# A nanobody against a Streptomyces sigma factor domain protein

The target was a Streptomyces protein containing an RNA polymerase sigma factor 70 region 4 type 2 domain. The site was a mostly helical surface with adjoining loops, where charged and hydrophobic side chains lay close together.

Target sequence: MKRTRHGSELAAEPEPGLPARFRLEYCAFRQLHHETYTDYALIRTGNWVRAVHCVEDVFEQLCDTWQSVLQGAPAAQAWEMLSERVRCHSGCSAGHAWPLHCLLEDRQADVVLLRRRLRLSVDETAALMGVPDYTVRSLLRSADRALRALPSCVAPLFTDALFTHDAPGAHGAGTAHWPR

The binder was a nanobody (VHH) of 126 residues.

Starting sequence: EVQLLESGGGLVQPGGSLRLSCAASGFTISDSHLSWVRQAPGKGPEWVSGIKSRIGLTYYADSVQGRFTISRDNSKNTLYLQMNSLRAEDTAVYYCARENPENATRAIDLDSLESRGQGTLVTVSS

Predicted structure:
């Protein structure tokens, strides 16, 4: 029996997915950002399962709303979704591996994480967050000022968080410098 | 070719400590994302701890944070898990695993891991 309805009935069976062309753009976007989103979420949550869950939820939401997202700024919208999900799965409890989101405003801590911990360039950070290069530079300057204004007793918290260490015996004593 | 061999499990009393080892061959652990995953009797697998060597990140499940420490020795191509303050709920078979970042989008499934060993049993009992 024919189920044709001409705009007078609620969509009883919404289209289940994106048109093929939009699916290719979605897949390219996912391939471009998925690993870095996962690294960010992993550092923020300190927990593999929680990080994977956050990132998958973001891409599921992007997939469901991709046509609408493409009409705006996909990177900025995706970054906002990721930031919100990660915030809900992160805390400032003792033992958290990344303390800067507890010490700085979120955007300041984000650019420090991406630039200093993950070693992204300014251009790569800007592209990931969906903001102009000058915004990244401005946030880094304000983050630097905010960190220098913190009590000296908290400096070890963010110094250790910013610098990587492969093995106990291979760790150089403070080869990393906080800027300036 | 790729092999992971876990060892160091055993019987220990609550509050005790054990150090698990995972000897890797067929690949270089300094280039890999490695994890410890455990499976308690009658339960699904649970991710415990991981190390992402390229960015020097170590991370832990909430249930073991502050009690367990993951580390590696690149000269021995060996991954370690130091387990302190052990509890009865830590009783499980512990697996060392190499993870594929592209497959990190799924819940923990032992069959979805790129590689894993045969496991080593840790029993915490008084």

Every structure and binding outcome here was computed, and none came from an experiment. Numbering runs sequentially along each chain and follows no antibody scheme. Each mutant carried a single swap on the template, meaning the best design up to that point.

## The CDR2 salt bridge and the surroundings of target Trp48

For p.Lys52Leu, in CDR2, the model expected binding to fall. The binder's Lys52 had formed a salt bridge with target Asp39, whereas the leucine mutant could not be placed on the target with confidence. Leucine offers a carboxylate neither a charge nor a hydrogen bond donor, so the missing ion pair was the likely cause. The starting design remained the template.

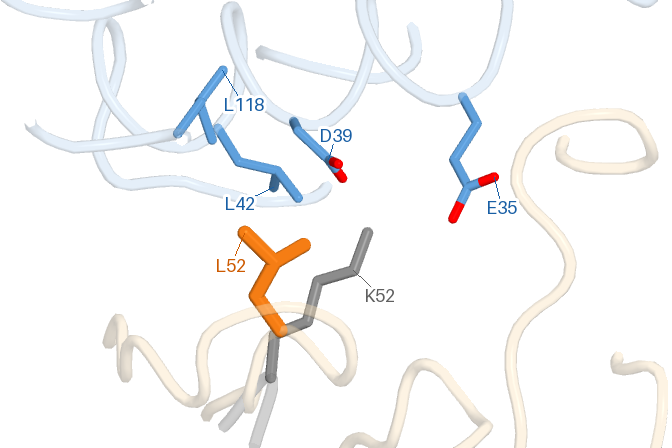
The p.Lys52Leu swap, with the old side chain in gray, the new one in orange, and target Glu35, Asp39, Leu42 and Leu118 in blue. Only one of the repeated predictions is pictured each time, with dashes for its possible hydrogen bonds; only those that persist from model to model count as bonds in the text.

Bearing p.His33Ile, in CDR1, the binder was predicted to bind about as strongly as before. Its His33 had rested against target Trp48, while isoleucine found no lasting partner and the pose shifted. That ring contact was apparently dispensable, but nothing was gained by removing it, and histidine stayed.

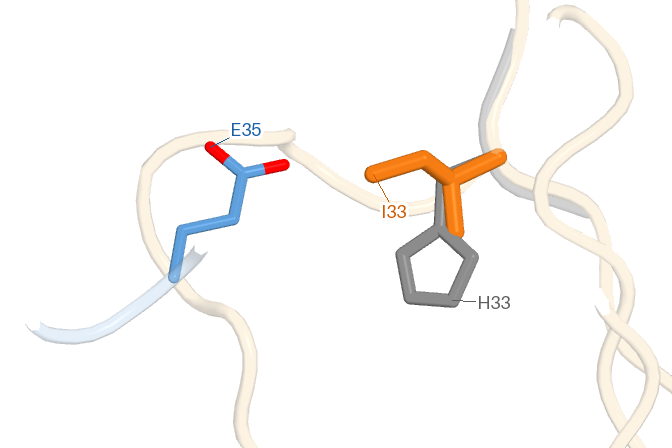
The p.His33Ile swap near target Glu35, with the old binder laid onto the new pose.

The affinity of the CDR3 mutant p.Thr105Glu was estimated to be higher than the template's. Threonine had lain against target His34 and Glu56, whereas glutamate leaned on target Trp48 and hydrogen-bonded to it. As the pose shifted, binder Leu57 came against target Asp39, and binder Asp62 traded its salt bridge with target Arg50 for contact with target Val49. The longer side chain may have seated the binder better around the indole. This mutant became the template.

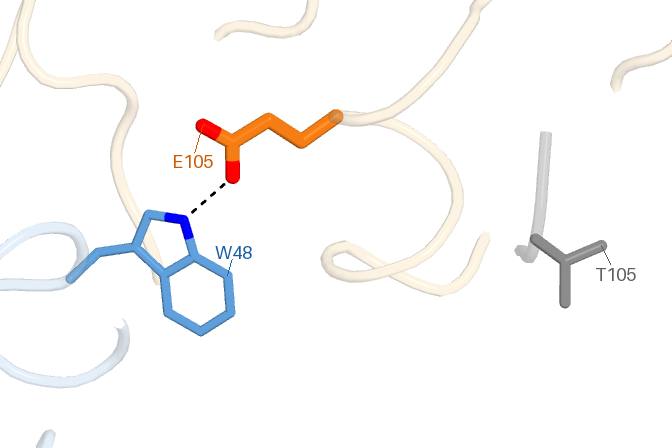
The p.Thr105Glu swap beside target Trp48, with the old binder superposed on the new pose.

## CDR2 along target Leu42

Carrying p.Leu57Phe, the binder was expected to attach far less firmly. Its Leu57 had fitted against target Asp39, Leu42 and Ile43, and with phenylalanine no reliable pose emerged. A rigid, flat ring probably could not settle into a surface that suited the smaller, branched leucine. The swap was dropped.

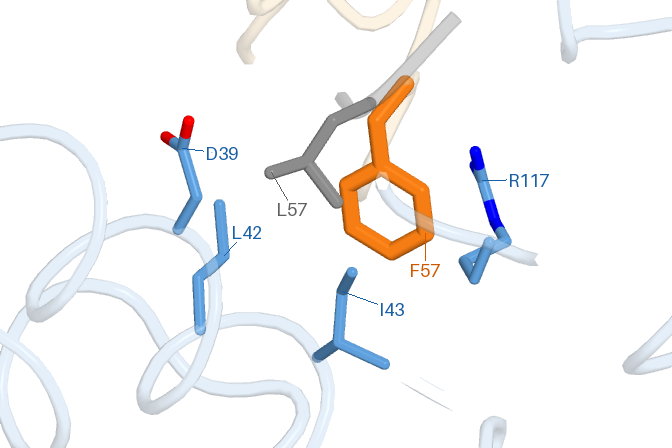
The p.Leu57Phe swap among target Asp39, Leu42, Ile43 and Arg117.

With p.Thr58Ile, predicted affinity decreased sharply. The binder's Thr58 had only grazed target Leu42, yet the mutant's placement became uncertain. So slight a contact did not explain the loss, although the hydroxyl may have helped to hold CDR2 in shape. Threonine was kept.

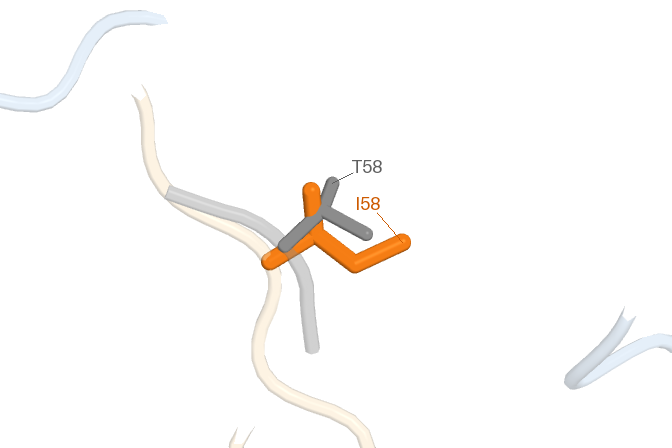
The p.Thr58Ile mutant laid onto the earlier design's pose, with no target residue near enough to draw.

## CDR3 and the CDR2 turn

In the model, p.Glu105Met made the binder stickier toward the target. Methionine gave up glutamate's hydrogen bond to target Trp48 but still lay against the ring. Meanwhile binder Lys52 settled against target Glu35 and Asp39, and binder Ile55 reached target Arg119. The hydrogen bond thus seemed to matter less than a long, flexible side chain, and a thioether is a good partner for an indole. Removing a negative charge near an acidic helix may also have helped. Met105 was carried forward.

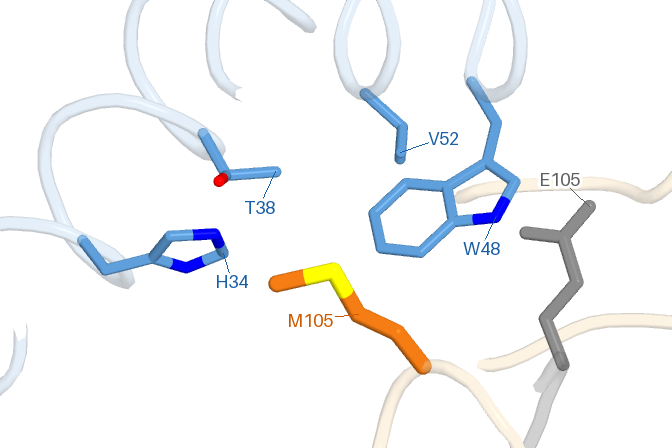
The p.Glu105Met swap with target His34, Thr38, Trp48 and Val52, the old binder laid onto the new pose.

For p.Ile55Tyr, in CDR2, the model expected weaker binding. The binder's Ile55 had touched target Leu118 and Arg119 and made a backbone hydrogen bond to target Arg117. Tyrosine kept only the Leu118 contact. In the shifted pose, binder His33 gained a hydrogen bond to target Glu35, but binder Lys52 lost its close packing against target Asp39. The bulky ring probably eased the turn away from its backbone partner, and the template kept isoleucine.

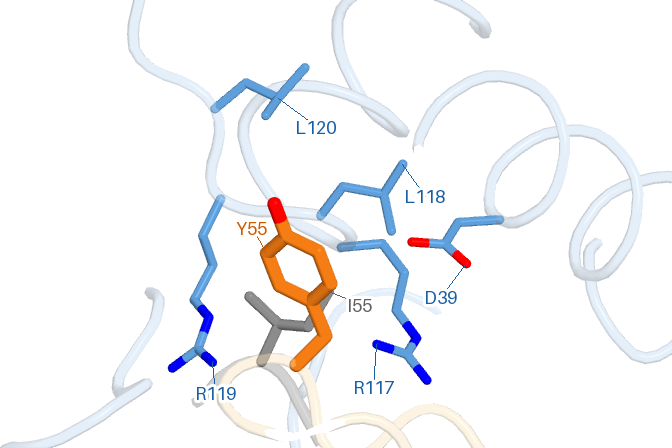
The p.Ile55Tyr swap beside target Asp39, Arg117, Leu118, Arg119 and Leu120.

Bearing p.Lys52Glu, the binder was predicted to bind much less strongly. In this template, Lys52 formed salt bridges with target Glu35 and Asp39, and reversing its charge left no trustworthy pose. Repulsion between carboxylates was the natural reading. Together with the leucine result, this suggested that the position needed a positive charge, and lysine stayed.

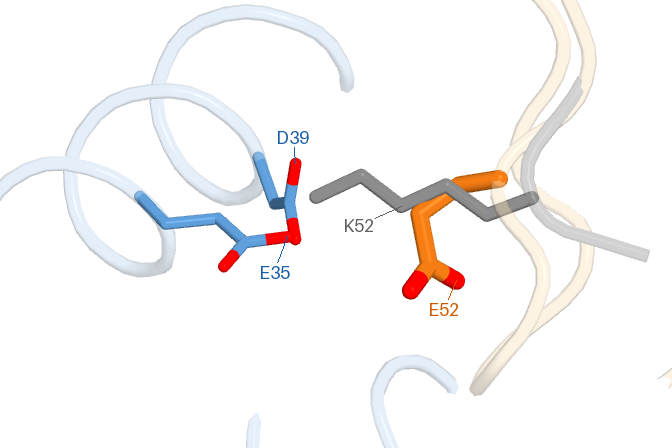
The p.Lys52Glu mutant laid onto the earlier design's pose, near target Glu35 and Asp39.

The affinity of p.Met105Ser was estimated to be far below the template's. Methionine had reached target Trp48, but serine made no consistent contact. The pose moved, and binder Asp62 left target Val49 for its earlier salt bridge with target Arg50. Packing was also lost between binder Lys52 and target Glu35, and between binder Leu57 and target Asp39. Reach appeared to be the common thread, since serine and threonine were both short, while glutamate and methionine could meet the indole. Methionine was retained.

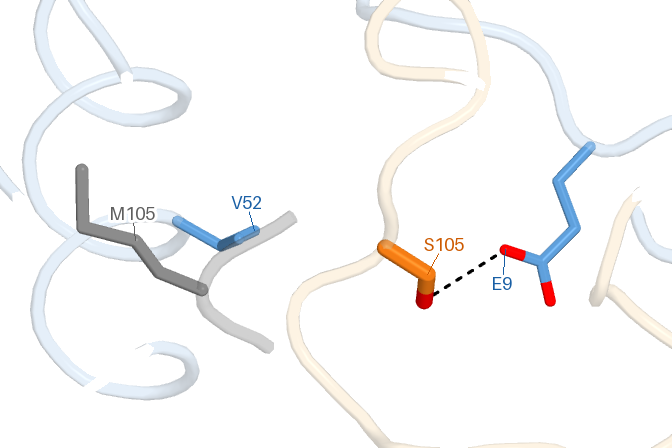
The p.Met105Ser swap with target Glu9 and Val52, the old binder superposed on the new pose.

## CDR1, the CDR2 tyrosine and the base of CDR3

Carrying p.His33Ala, the binder was expected to hold the target much less firmly. By now its His33 only brushed target Glu35, and alanine had no stable contact. The pose shifted, and binder Ile55 lost touch with target Arg119. Direct contacts hardly accounted for so large an effect. Because isoleucine had been tolerated, albeit on an earlier template, bulk here may have supported the neighbouring loops. The template was unchanged.

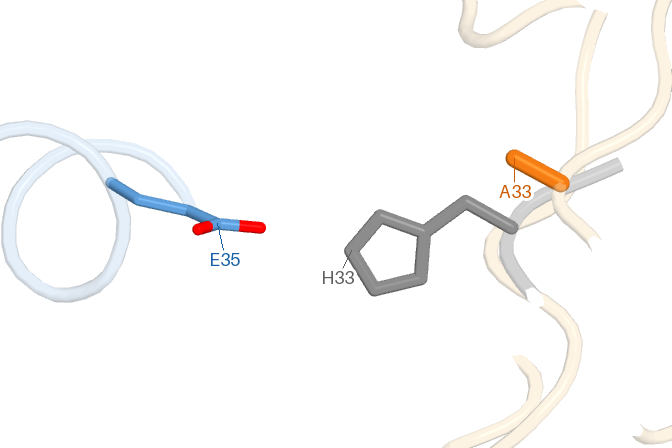
The p.His33Ala swap next to target Glu35.

With p.Tyr59Ile, in CDR2, predicted affinity dropped steeply. The binder's Tyr59 had lain across target Leu42 and Trp48, and the isoleucine mutant found no convincing placement. A short, branched side chain, though hydrophobic, probably could not span both residues as the ring had. Tyrosine stayed.

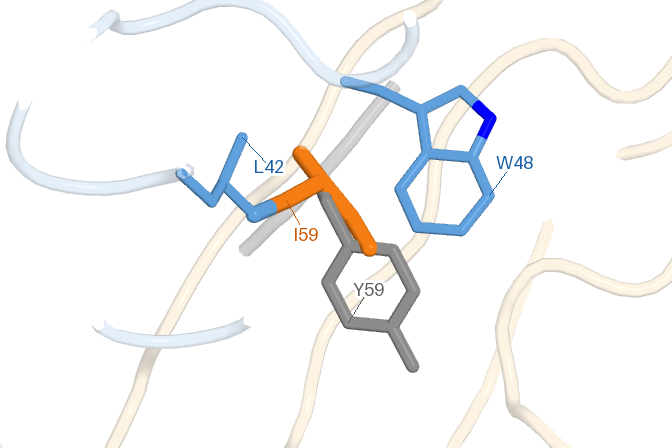
The p.Tyr59Ile swap beside target Leu42 and Trp48.

As modelled, p.Glu99Met, at the base of CDR3, made the binder stickier. Neither side chain touched the target in any lasting way, so the effect was presumably indirect. The pose adjusted, and binder Glu102 came against target Glu35 as binder Lys52 lost its packing there, though not its salt bridge. Methionine may have altered how CDR3 sat, or relieved repulsion from the acidic helix, but the contacts did not settle the matter. This mutant became the template.

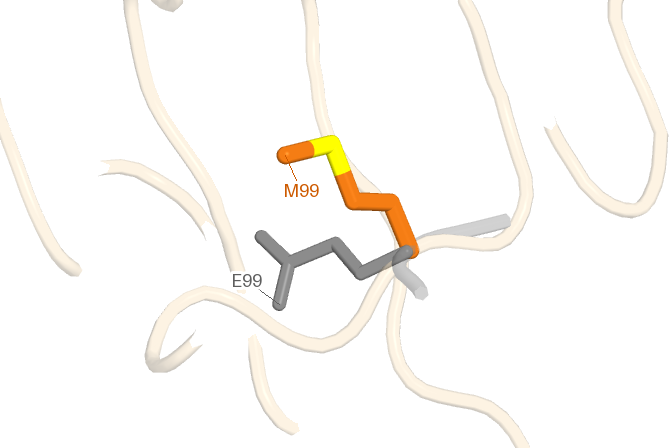
The p.Glu99Met swap, with no target residue close enough to draw.

## The CDR2 strand across the target helix

For p.Leu57Phe, now made on the Met99 template, the model expected binding to fall a long way. Phenylalanine still touched target Leu42 and Ile43, but it lost leucine's contact with target Asp39, and the binder adopted a different pose. A large loss on both templates pointed to poor local fit, which hydrophobicity alone could not make up for. Leucine stayed.

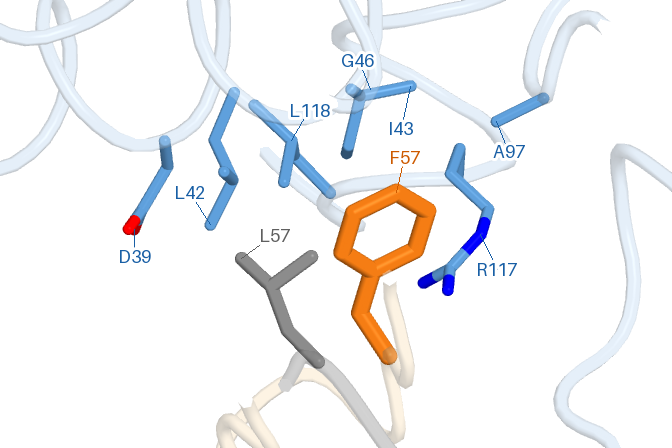
The p.Leu57Phe swap with target Asp39, Leu42, Ile43, Gly46, Ala97, Arg117 and Leu118.

Bearing p.Thr58Ile on this template, the binder was predicted to bind less strongly. Threonine had skimmed target Leu42, whereas isoleucine met target His165 and Asp166 in a different pose. The new contacts evidently did not compensate for leaving the old arrangement, and threonine was retained.

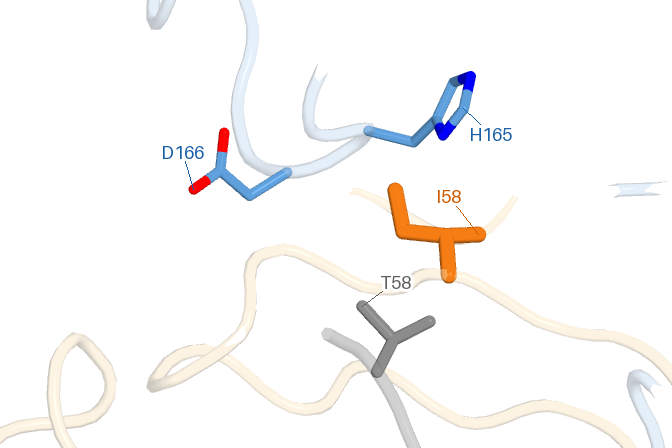
The p.Thr58Ile swap beside target His165 and Asp166.

The affinity of p.Gly56Asn was estimated to be lower than the template's. Both glycine and asparagine made a backbone hydrogen bond to target Arg117, so that contact did not explain the loss, but the overall pose changed. Glycine allows backbone angles and close approaches that larger residues find harder, and the CDR2 turn may have relied on this. The swap was not kept.

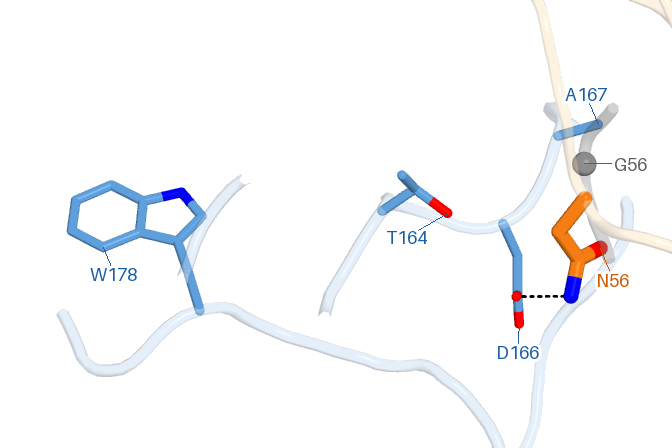
The p.Gly56Asn swap with target Thr164, Asp166, Ala167 and Trp178.

Carrying p.Leu57Gln, the binder was expected to attach much less firmly. Leucine's seat on target Asp39, Leu42 and Ile43 gave way to an uncertain placement. Glutamine is of similar size, but its amide was probably costly to bury against two aliphatic residues. Taken with phenylalanine, this suggested that both shape and nonpolar character mattered, and leucine remained.

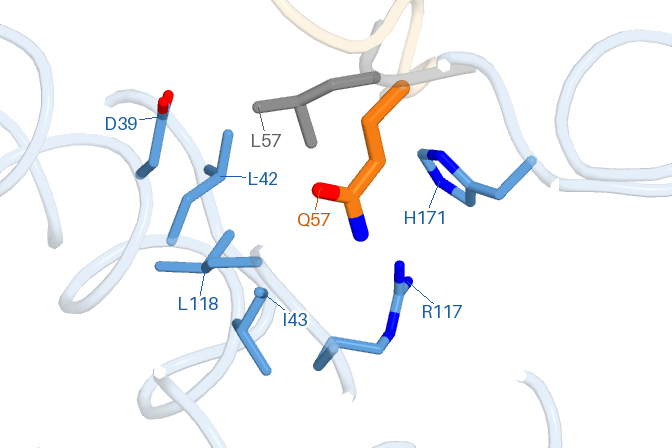
The p.Leu57Gln swap among target Asp39, Leu42, Ile43, Arg117, Leu118 and His171.

With p.Tyr59Arg, predicted affinity decreased greatly. In this template, Tyr59 hydrogen-bonded to target Asp39 as well as touching target Leu42 and Trp48. Arginine kept both packing partners and formed a salt bridge with that aspartate, but the pose shifted. Binder Gly56 lost its backbone hydrogen bond to target Arg117, and binder Glu102 came away from target Glu35. The new ion pair apparently cost more elsewhere than it returned, so tyrosine was kept.

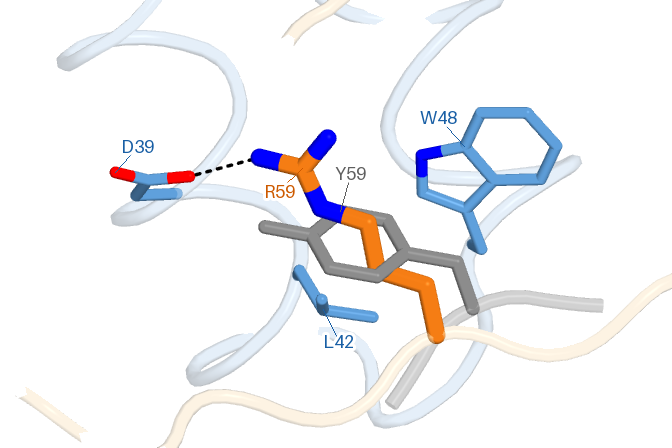
The p.Tyr59Arg swap beside target Asp39, Leu42 and Trp48.

In the model, p.Tyr59Trp left the binder far less sticky. Tryptophan stayed against target Leu42 and Trp48 and added target Thr38, but the hydrogen bond to target Asp39 was gone. Binder Lys52 regained its packing with target Glu35, while binder Asp62 lost target Val49. Since isoleucine, arginine and tryptophan all fared badly, the position seemed to need tyrosine's particular pairing of ring and hydroxyl. The template stood.

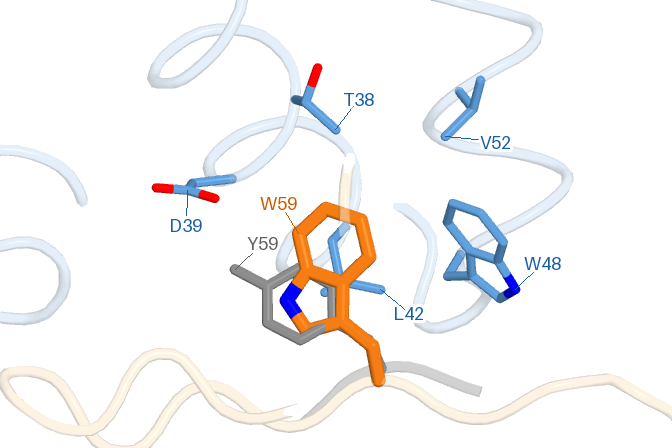
The p.Tyr59Trp swap with target Thr38, Asp39, Leu42, Trp48 and Val52.

## The interface as a whole

The best design differed from the start by p.Glu99Met and p.Thr105Met, the latter reached by way of glutamate. It was predicted to bind far better than the starting nanobody, and its interface was modelled with moderate confidence.

Final sequence: EVQLLESGGGLVQPGGSLRLSCAASGFTISDSHLSWVRQAPGKGPEWVSGIKSRIGLTYYADSVQGRFTISRDNSKNTLYLQMNSLRAEDTAVYYCARMNPENAMRAIDLDSLESRGQGTLVTVSS

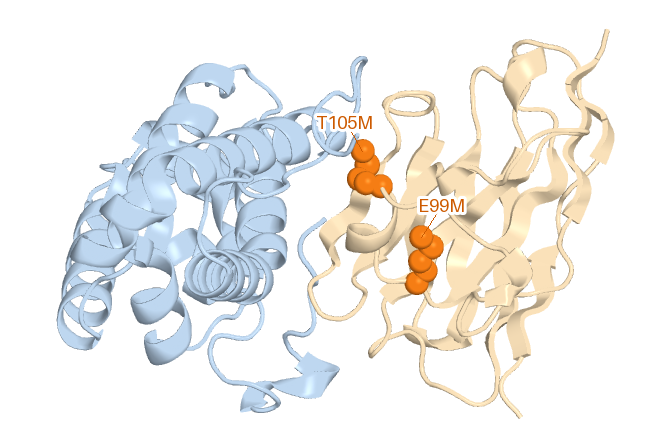
The whole final complex, with the target in pale blue, the binder in pale orange, and the side chains that differ from the start as orange spheres.

CDR2 carried most of this interface, and the predictions favored keeping it intact. They called for a positive charge at binder position 52, facing target Glu35 and Asp39, and for leucine at 57, against target Asp39, Leu42 and Ile43. Tyrosine at 59 covered target Leu42 and Trp48 while hydrogen-bonding to target Asp39. The backbone of binder Arg54, Ile55 and Gly56 bonded to target Arg119 and Arg117, with isoleucine preferred at 55 and glycine at 56. Around this core, binder Trp47 and Asp62 touched target Trp48 and Val49, and binder Asn100 and Glu102 hydrogen-bonded to target Glu35 and His34, respectively, although no swap tested these positions.

In CDR3 the predictions favored methionine at both 99 and 105. The former seemed to act indirectly. The latter had reached target Trp48 when introduced, though it was not among the final model's main contacts. Changes to avoid, by these predictions, were removing or reversing the charge at 52, a ring at 55 or 57, a polar amide at 57, replacing the tyrosine at 59, and small side chains at 33 or 105. They also favored threonine over isoleucine at 58, a reminder that a residue with little direct contact was not necessarily free to change.